Scientist: The target is a DUF4268 domain-containing protein from Crocinitomicaceae, possibly just one domain of it: MLSKEEKKNLRIEFWNKLEKQLENITNPHGSKVKWMNYNTSVKHLYFRMEADEEGARLCIDLQFPDDGIRSLYWEQFLEFNNILTEKFKDLIWIESFEHTNGKTVSRISVSKDGCHLWNRDDWDKMHLFLKINFKKLDEFWTEFGEVFVNLK

The starting design is a 70-residue minibinder: QSREEILEAILRVAERAVRRLRKEARRTDDEDDARELRRRIPRIPRKFRQFLERKFGFDDEVYRLLRRLQ

The predicted pose of the binder on its target:
């Protein structure tokens, strides 16, 4: 059984290795991207990577404090459903859930199951999944992100 | 996705945003908050018009769609 400190160190190593793999990947215009802290230019709209004992996920998180504004952005992503499903297989749409911090979140995600953060043999698959999908998400945002920025 | 479908999706985004901001402004009790929401409403058609012109150019299809944002 891994200790709390061992799990912390594995998590740090997992993300550090991914960050190194992403550092030279540019957006479609050849500009640098902060993959580990992605700038959507819309406050409360975040692109997040998750990895745990369940697998790896790339997430679009809508955390707007106002439920009406959060619903607005949710519905705008729904207008792009056909475009999104051409880039991503098996998107999961969760209109609302309560995050552990007590905030209501809307989430659109793509997941890789059957891999495990505490199993180093799974890391190459998890990193590849995250890189491929985040590059696709960055392509989507580079082309259409201004549509969402213009809603501010 | 056809060009027409993409343009229509973008336009619906703008139209829905205006409708939702009007609704939010009406149901907001704090007058300063309601005024801020109402201030955002005319910005939406302007920003979307500018985006459509930059992204897709200026042709008959875009022009027809821009009239709906007036």
């Amino acid at each position: 059984m891994l200790s709390k400190e061992e799990k912390k160190n594995l998590r740090i190593e997992f993300w550090n290795k991914l960050e190194k793999q992403l550092e030279n990947i540019t957006n479609p215009h050849g500009s640098k991207v902060k993959w580990m802290n992605y700038n959507t230019s819309v406050k409360h709209l975040y692109f997040r990577m998750e990895a745990d004992e369940e697998g790896a996920r790339l997430c679009i998180d809508l955390q707007f404090p106002d439920d009406g504004i959060r619903s607005l952005y949710w519905e705008q992503f729904l207008e792009f459903n056909n475009i999104l499903t051409e880039k991503f297989k098996d998107l999961i749409w969760i209109e609302s859930f309560e995050h552990t911090n007590g905030k209501t979140v809307s989430r659109i995600s793509v997941s890789k199951d059957g891999c495990h953060l505490w199993n180093r043999d799974d890391w190459d698959k998890m990193h590849l999944f995250l890189k491929i999908n985040f590059k696709k998400l960055d392509e989507f945002w580079t082309e259409f992100g201004e549509v969402f920025v213009n809603l501010k | 996705q056809s060009r027409e479908e993409i343009l229509e999706a973008i336009l619906r985004v703008a139209e829905r945003a205006v409708r939702r901001l009007r609704k939010e402004a009406r149901r907001t009790d704090d007058e300063d908050d309601a005024r801020e929401l109402r201030r955002r409403i005319p910005r939406i058609p302007r920003k979307f018009r500018q985006f459509l012109e930059r992204k897709f150019g200026f042709d008959d299809e875009v022009y027809r769609l821009l009239r709906r944002l007036q």

How does it sit?

Colleague: Binder helix 1 runs along target Leu72, Glu75, Glu79 and Phe80, while helix 2 meets the target's C-terminal stretch, Glu143 to Lys152. Every structure and every gain, loss or tie here is a computational estimate, not a measurement.

Scientist: Each trial mutates the working design, the best binder so far. What does Val13 to Tyr do?

Colleague: It is predicted to diminish binding sharply, and no reliable complex emerges. Val13 on helix 1 nestles among target Gln76, Glu79, Phe80, Val147 and Leu151, probably leaving too little room for a ring.

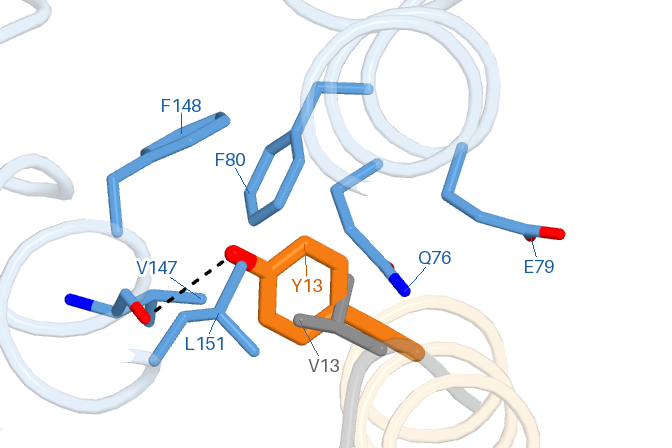
Val13 to Tyr near target Gln76, Glu79, Phe80 and Val147, with the old side chain gray, the new orange and target residues blue. Here and below, any dashes link polar atoms that lie close in one sampled model; the text goes by what most predictions agree on, which may be fewer bonds.

Scientist: And Arg40 to Asn with Ile44 to Val, on helix 2?

Colleague: The modelled interface deteriorates. Arg40 hydrogen-bonds to the backbone of target Leu151 and touches Lys152, while Ile44 rests on Leu151. Neither shorter replacement keeps a stable contact.

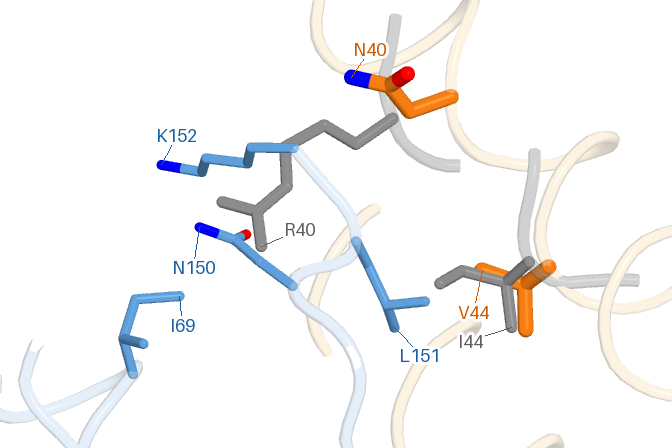
Arg40 to Asn and Ile44 to Val, with target Leu151 and Lys152.

Scientist: What about Arg16 to Trp, Arg40 to Ile and Phe51 to Ile?

Colleague: Predicted affinity is far lower, with no trustworthy placement. Arg16's salt bridge to target Glu79, Arg40's hydrogen bond and Phe51's ring against target Glu146 and Val147 are all removed, so blame can't be assigned.

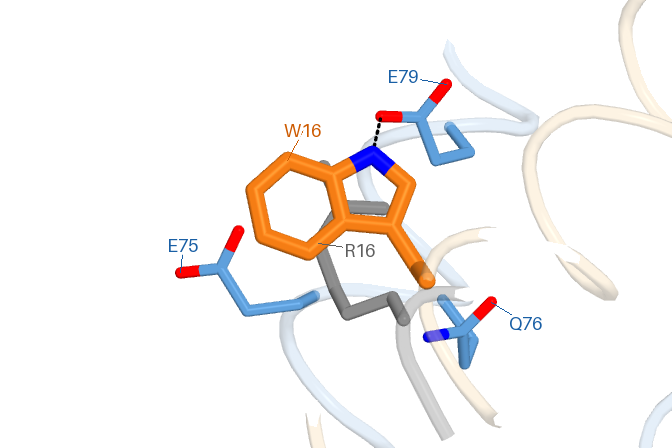
Arg16 to Trp, with target Glu75, Gln76 and Glu79.

Scientist: At the N-terminus, Gln1 to Leu?

Colleague: That is predicted to be deleterious. Leucine still lies against target Asn82 and Ile83 and keeps the backbone hydrogen bond to Glu86, but cannot make glutamine's side-chain bond. Binder Ile10 also loses target Phe80.

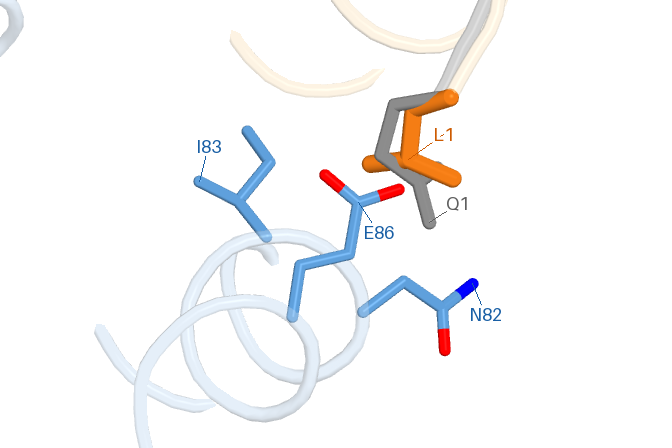
Gln1 to Leu, with target Asn82, Ile83 and Glu86.

Scientist: And Gln1 to Thr?

Colleague: It is predicted to be neutral. Threonine gives up target Asn82 but preserves the Ile83 contact and the hydrogen bonding to Glu86. The starting design remains the working design.

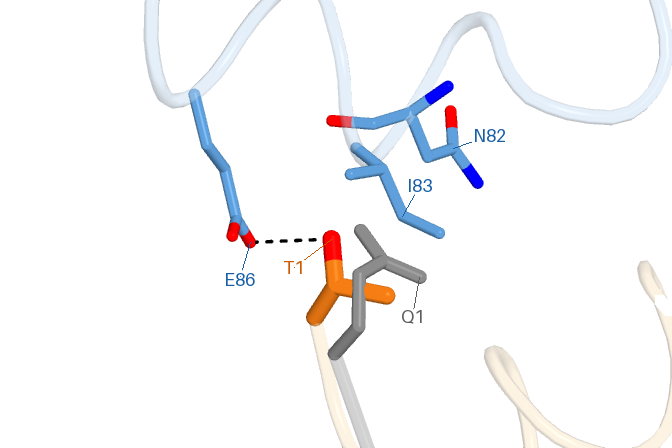
Gln1 to Thr, with target Asn82, Ile83 and Glu86.

Scientist: How does Arg20 to Phe fare?

Colleague: It is predicted to boost binding, and is kept. This helix 1 arginine touches target Leu72, hydrogen-bonds to Ser71 and pairs with Glu75. The ring instead covers Gly68, Ile69 and Leu72, and burying that nonpolar patch seems to outweigh the lost polar bonds.

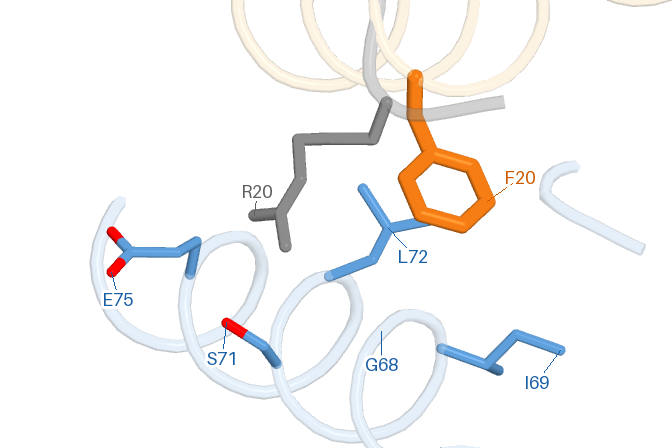
Arg20 to Phe, with target Gly68, Ile69, Ser71, Leu72 and Glu75.

Scientist: Next, Val13 to Trp with Arg16 to Asn?

Colleague: The pair scores far below the working design and yields no dependable pose. Tryptophan probably overfills the valine's site, as tyrosine appears to, though asparagine also forfeits Arg16's salt bridge to target Glu79.

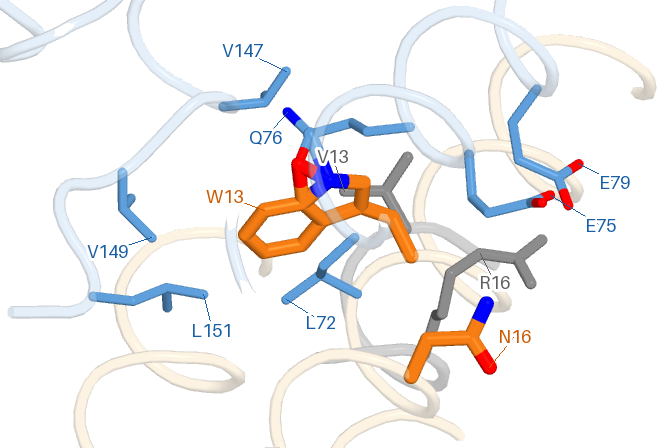
Val13 to Trp and Arg16 to Asn, with target Gln76, Glu79 and Val147.

Scientist: Ile10 to Phe?

Colleague: The modelled interface deteriorates badly, leaving the binder's position uncertain. Ile10 on helix 1 fits against target Phe80 and Val147, where a rigid ring may be too bulky.

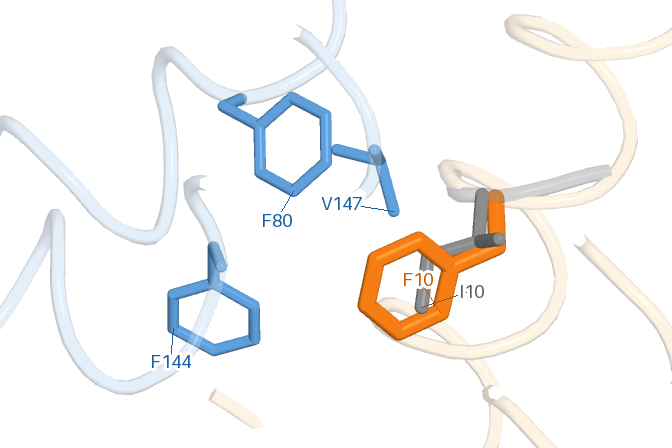
Ile10 to Phe, with target Phe80, Phe144 and Val147.

Scientist: What of Arg12 to Met, Phe20 to Asp and Phe51 to Ile?

Colleague: Predicted affinity is lower. Methionine touches target Glu79 without arginine's salt bridge. Aspartate abandons Gly68 and Ile69 and brings negative charge near target Glu75. Ile51 retains Glu146 and Val147 and adds Asn150, so the other mutations look likelier causes.

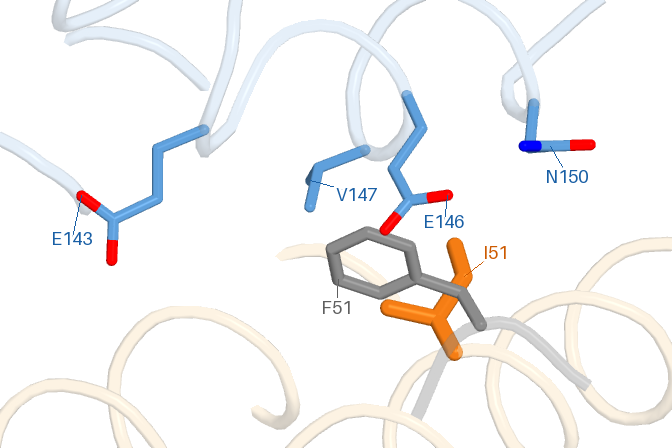
Phe51 to Ile, with target Glu146, Val147 and Asn150.

Scientist: And Ala9 to Thr with Glu24 to Arg, both on helix 1?

Colleague: Together they are predicted to be beneficial, and both carry forward. Alanine only grazes target Glu79, whereas threonine sits against Glu79 and Phe80. Glu24 has no lasting contact by now, but arginine forms a salt bridge with target Asp66. Either or both could be responsible.

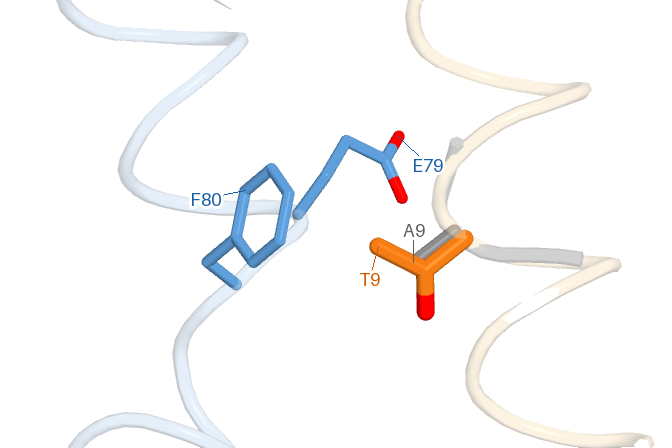
Ala9 to Thr, with target Glu79 and Phe80.

Scientist: Val13 to Ala with Arg16 to Lys?

Colleague: This is predicted to diminish binding. Alanine retains only target Glu79, losing Gln76, Phe80 and Val147. Lysine pairs with Glu75 and Glu79 but lacks arginine's contacts with Leu72 and Gln76. Charge pairing apparently can't offset the lost packing.

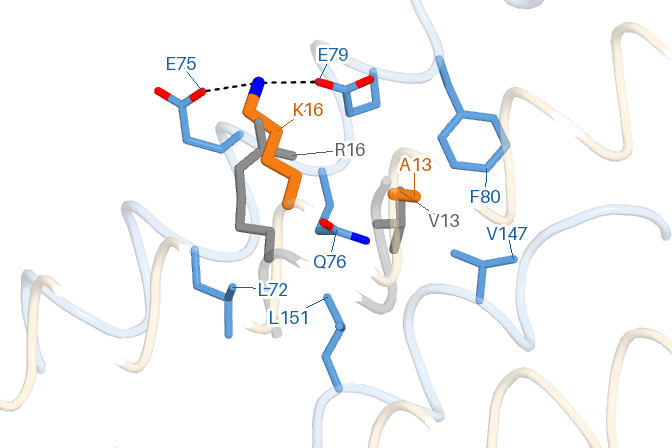
Val13 to Ala and Arg16 to Lys, with target Glu75, Gln76, Glu79 and Phe80.

Scientist: What happens with Ile6 to Gln?

Colleague: It scores level with the working design, so Ile6 stays. Both side chains lean on target Phe144, suggesting this helix 1 position tolerates polarity.

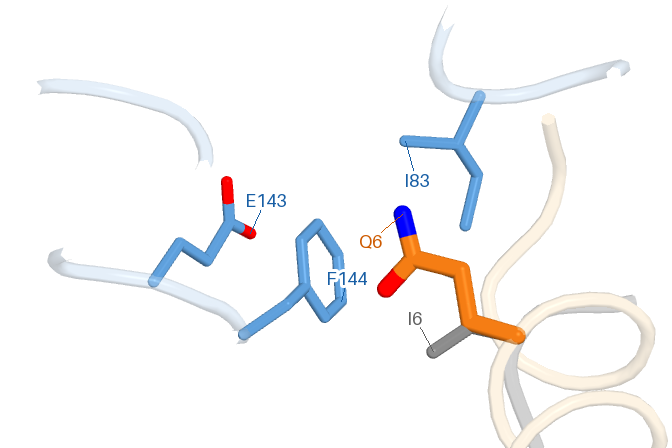
Ile6 to Gln, with target Ile83, Glu143 and Phe144.

Scientist: And Gln1 to Val?

Colleague: Predicted affinity is higher, and valine is adopted. In this background, glutamine and valine alike touch target Asn82, Ile83 and Glu86, with a backbone hydrogen bond to Glu86. The contacts don't explain the gain, and leucine's earlier result argues against hydrophobicity alone.

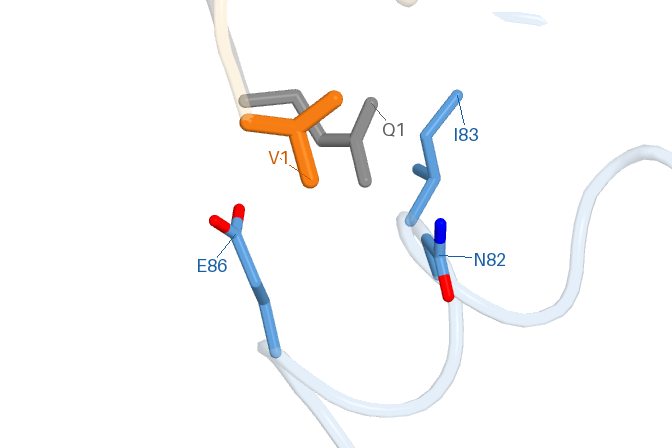
Gln1 to Val, with target Asn82, Ile83 and Glu86.

Scientist: How about Arg12 to Asn with Ile44 to Phe?

Colleague: The modelled interface deteriorates greatly. Asparagine offers target Glu79 a hydrogen bond in place of a salt bridge, while Phe44 touches target Leu151 as isoleucine does. The missing charge may matter, but added bulk could too.

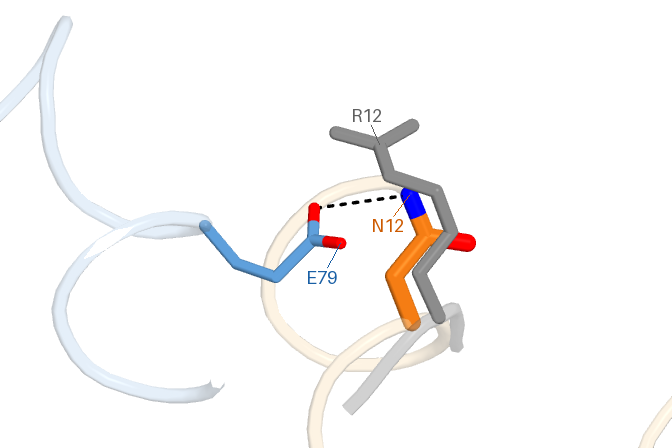
Arg12 to Asn, with target Glu79.

Scientist: Arg12 to Glu, Arg24 to Lys and Lys47 to Ile?

Colleague: The combination is predicted to be strongly deleterious. Glu12 faces target Glu79 with a like charge, plausibly turning attraction into repulsion. Lys24 preserves the bridge to target Asp66, and position 47 on helix 2 shifts from target Asn150 to Val149.

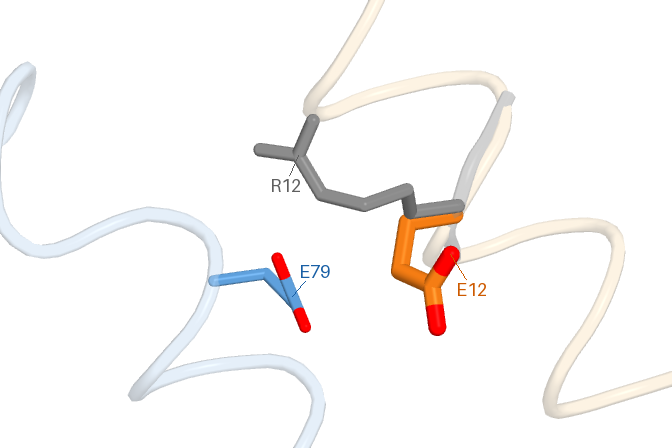
Arg12 to Glu, with target Glu79.

Scientist: Leu21 to Phe?

Colleague: Predicted affinity is essentially unchanged, so it isn't kept. Leucine on helix 1 has no consistent target contact. The ring reaches target Ile69 and Leu72, but new contact doesn't guarantee a gain.

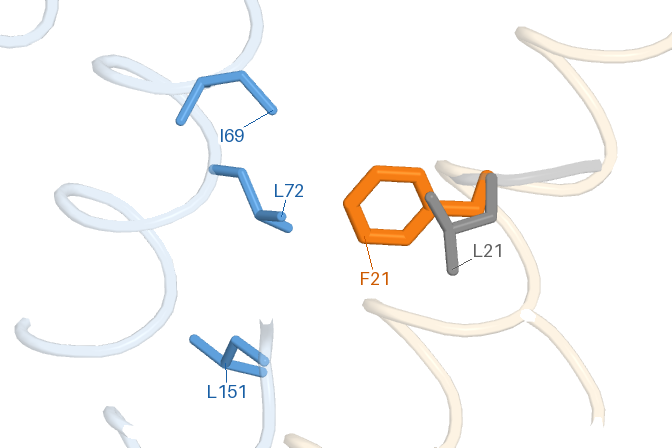
Leu21 to Phe, with target Ile69, Leu72 and Leu151.

Scientist: And Leu21 to Phe together with Asp33 to Glu and Phe48 to Asn?

Colleague: That scores above the working design, and all three are kept. Phe21 again meets target Ile69 and Leu72, while neither acid at 33 holds a target contact. On helix 2, Asn48 trades the ring's packing against target Val147, Asn150 and Leu151 for a hydrogen bond to Asn150. Since Phe21 alone is neutral, the gain seems to need one or both of the others.

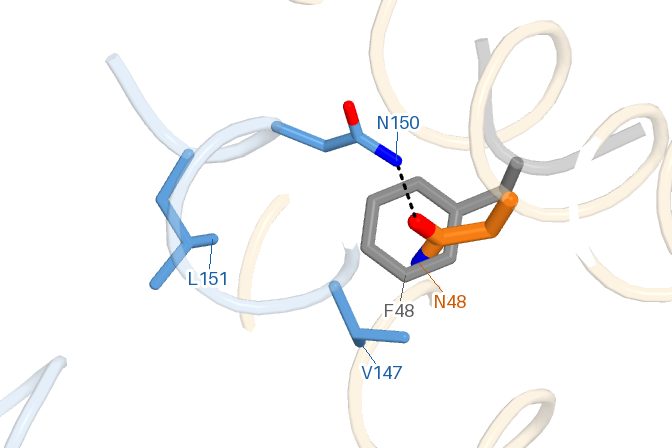
Phe48 to Asn, with target Val147, Asn150 and Leu151.

Scientist: Which design is best overall?

Colleague: That last one, which scores far above the start and has a confidently predicted interface. It carries Val1, Thr9, Phe20, Phe21, Arg24, Glu33 and Asn48: VSREEILETILRVAERAVRFFRKRARRTDDEDEARELRRRIPRIPRKNRQFLERKFGFDDEVYRLLRRLQ

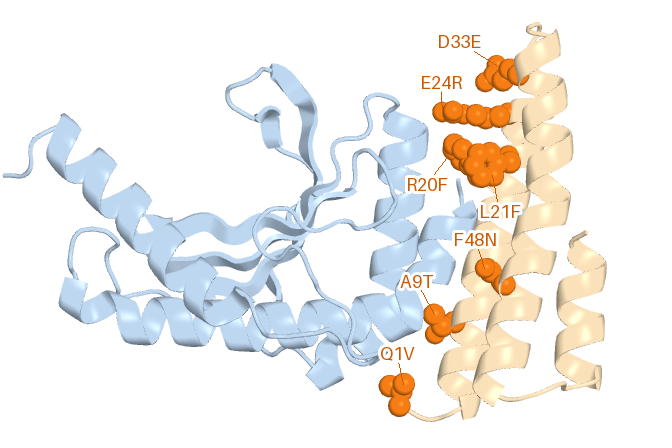
The final complex, with the target pale blue, the binder pale orange and side chains differing from the start as orange spheres.

Scientist: So what does this target want from a binder?

Colleague: The predictions favor compact, branched side chains at binder positions 10 and 13, facing the region around target Gln76, Phe80 and Val147, and an aromatic ring at 20 over Gly68, Ile69 and Leu72. They also favor positive charge opposite the target's acids: Arg12 and Arg16 at Glu79, and Arg24 at Asp66, though that evidence comes from combined mutations.

Valine does best of the residues tried at position 1, while 6 is more forgiving. Helix 2 follows the target's C-terminal stretch with Arg40, Ile44, Phe51, Arg54 and Lys55, and accepts a polar Asn48 beside target Asn150.

The predictions argue against rings at 10 or 13 and, less directly, against shrinking 13, shortening 40 and 44 together, removing the positive charge at 12, or placing acids near target Glu75 and Glu79.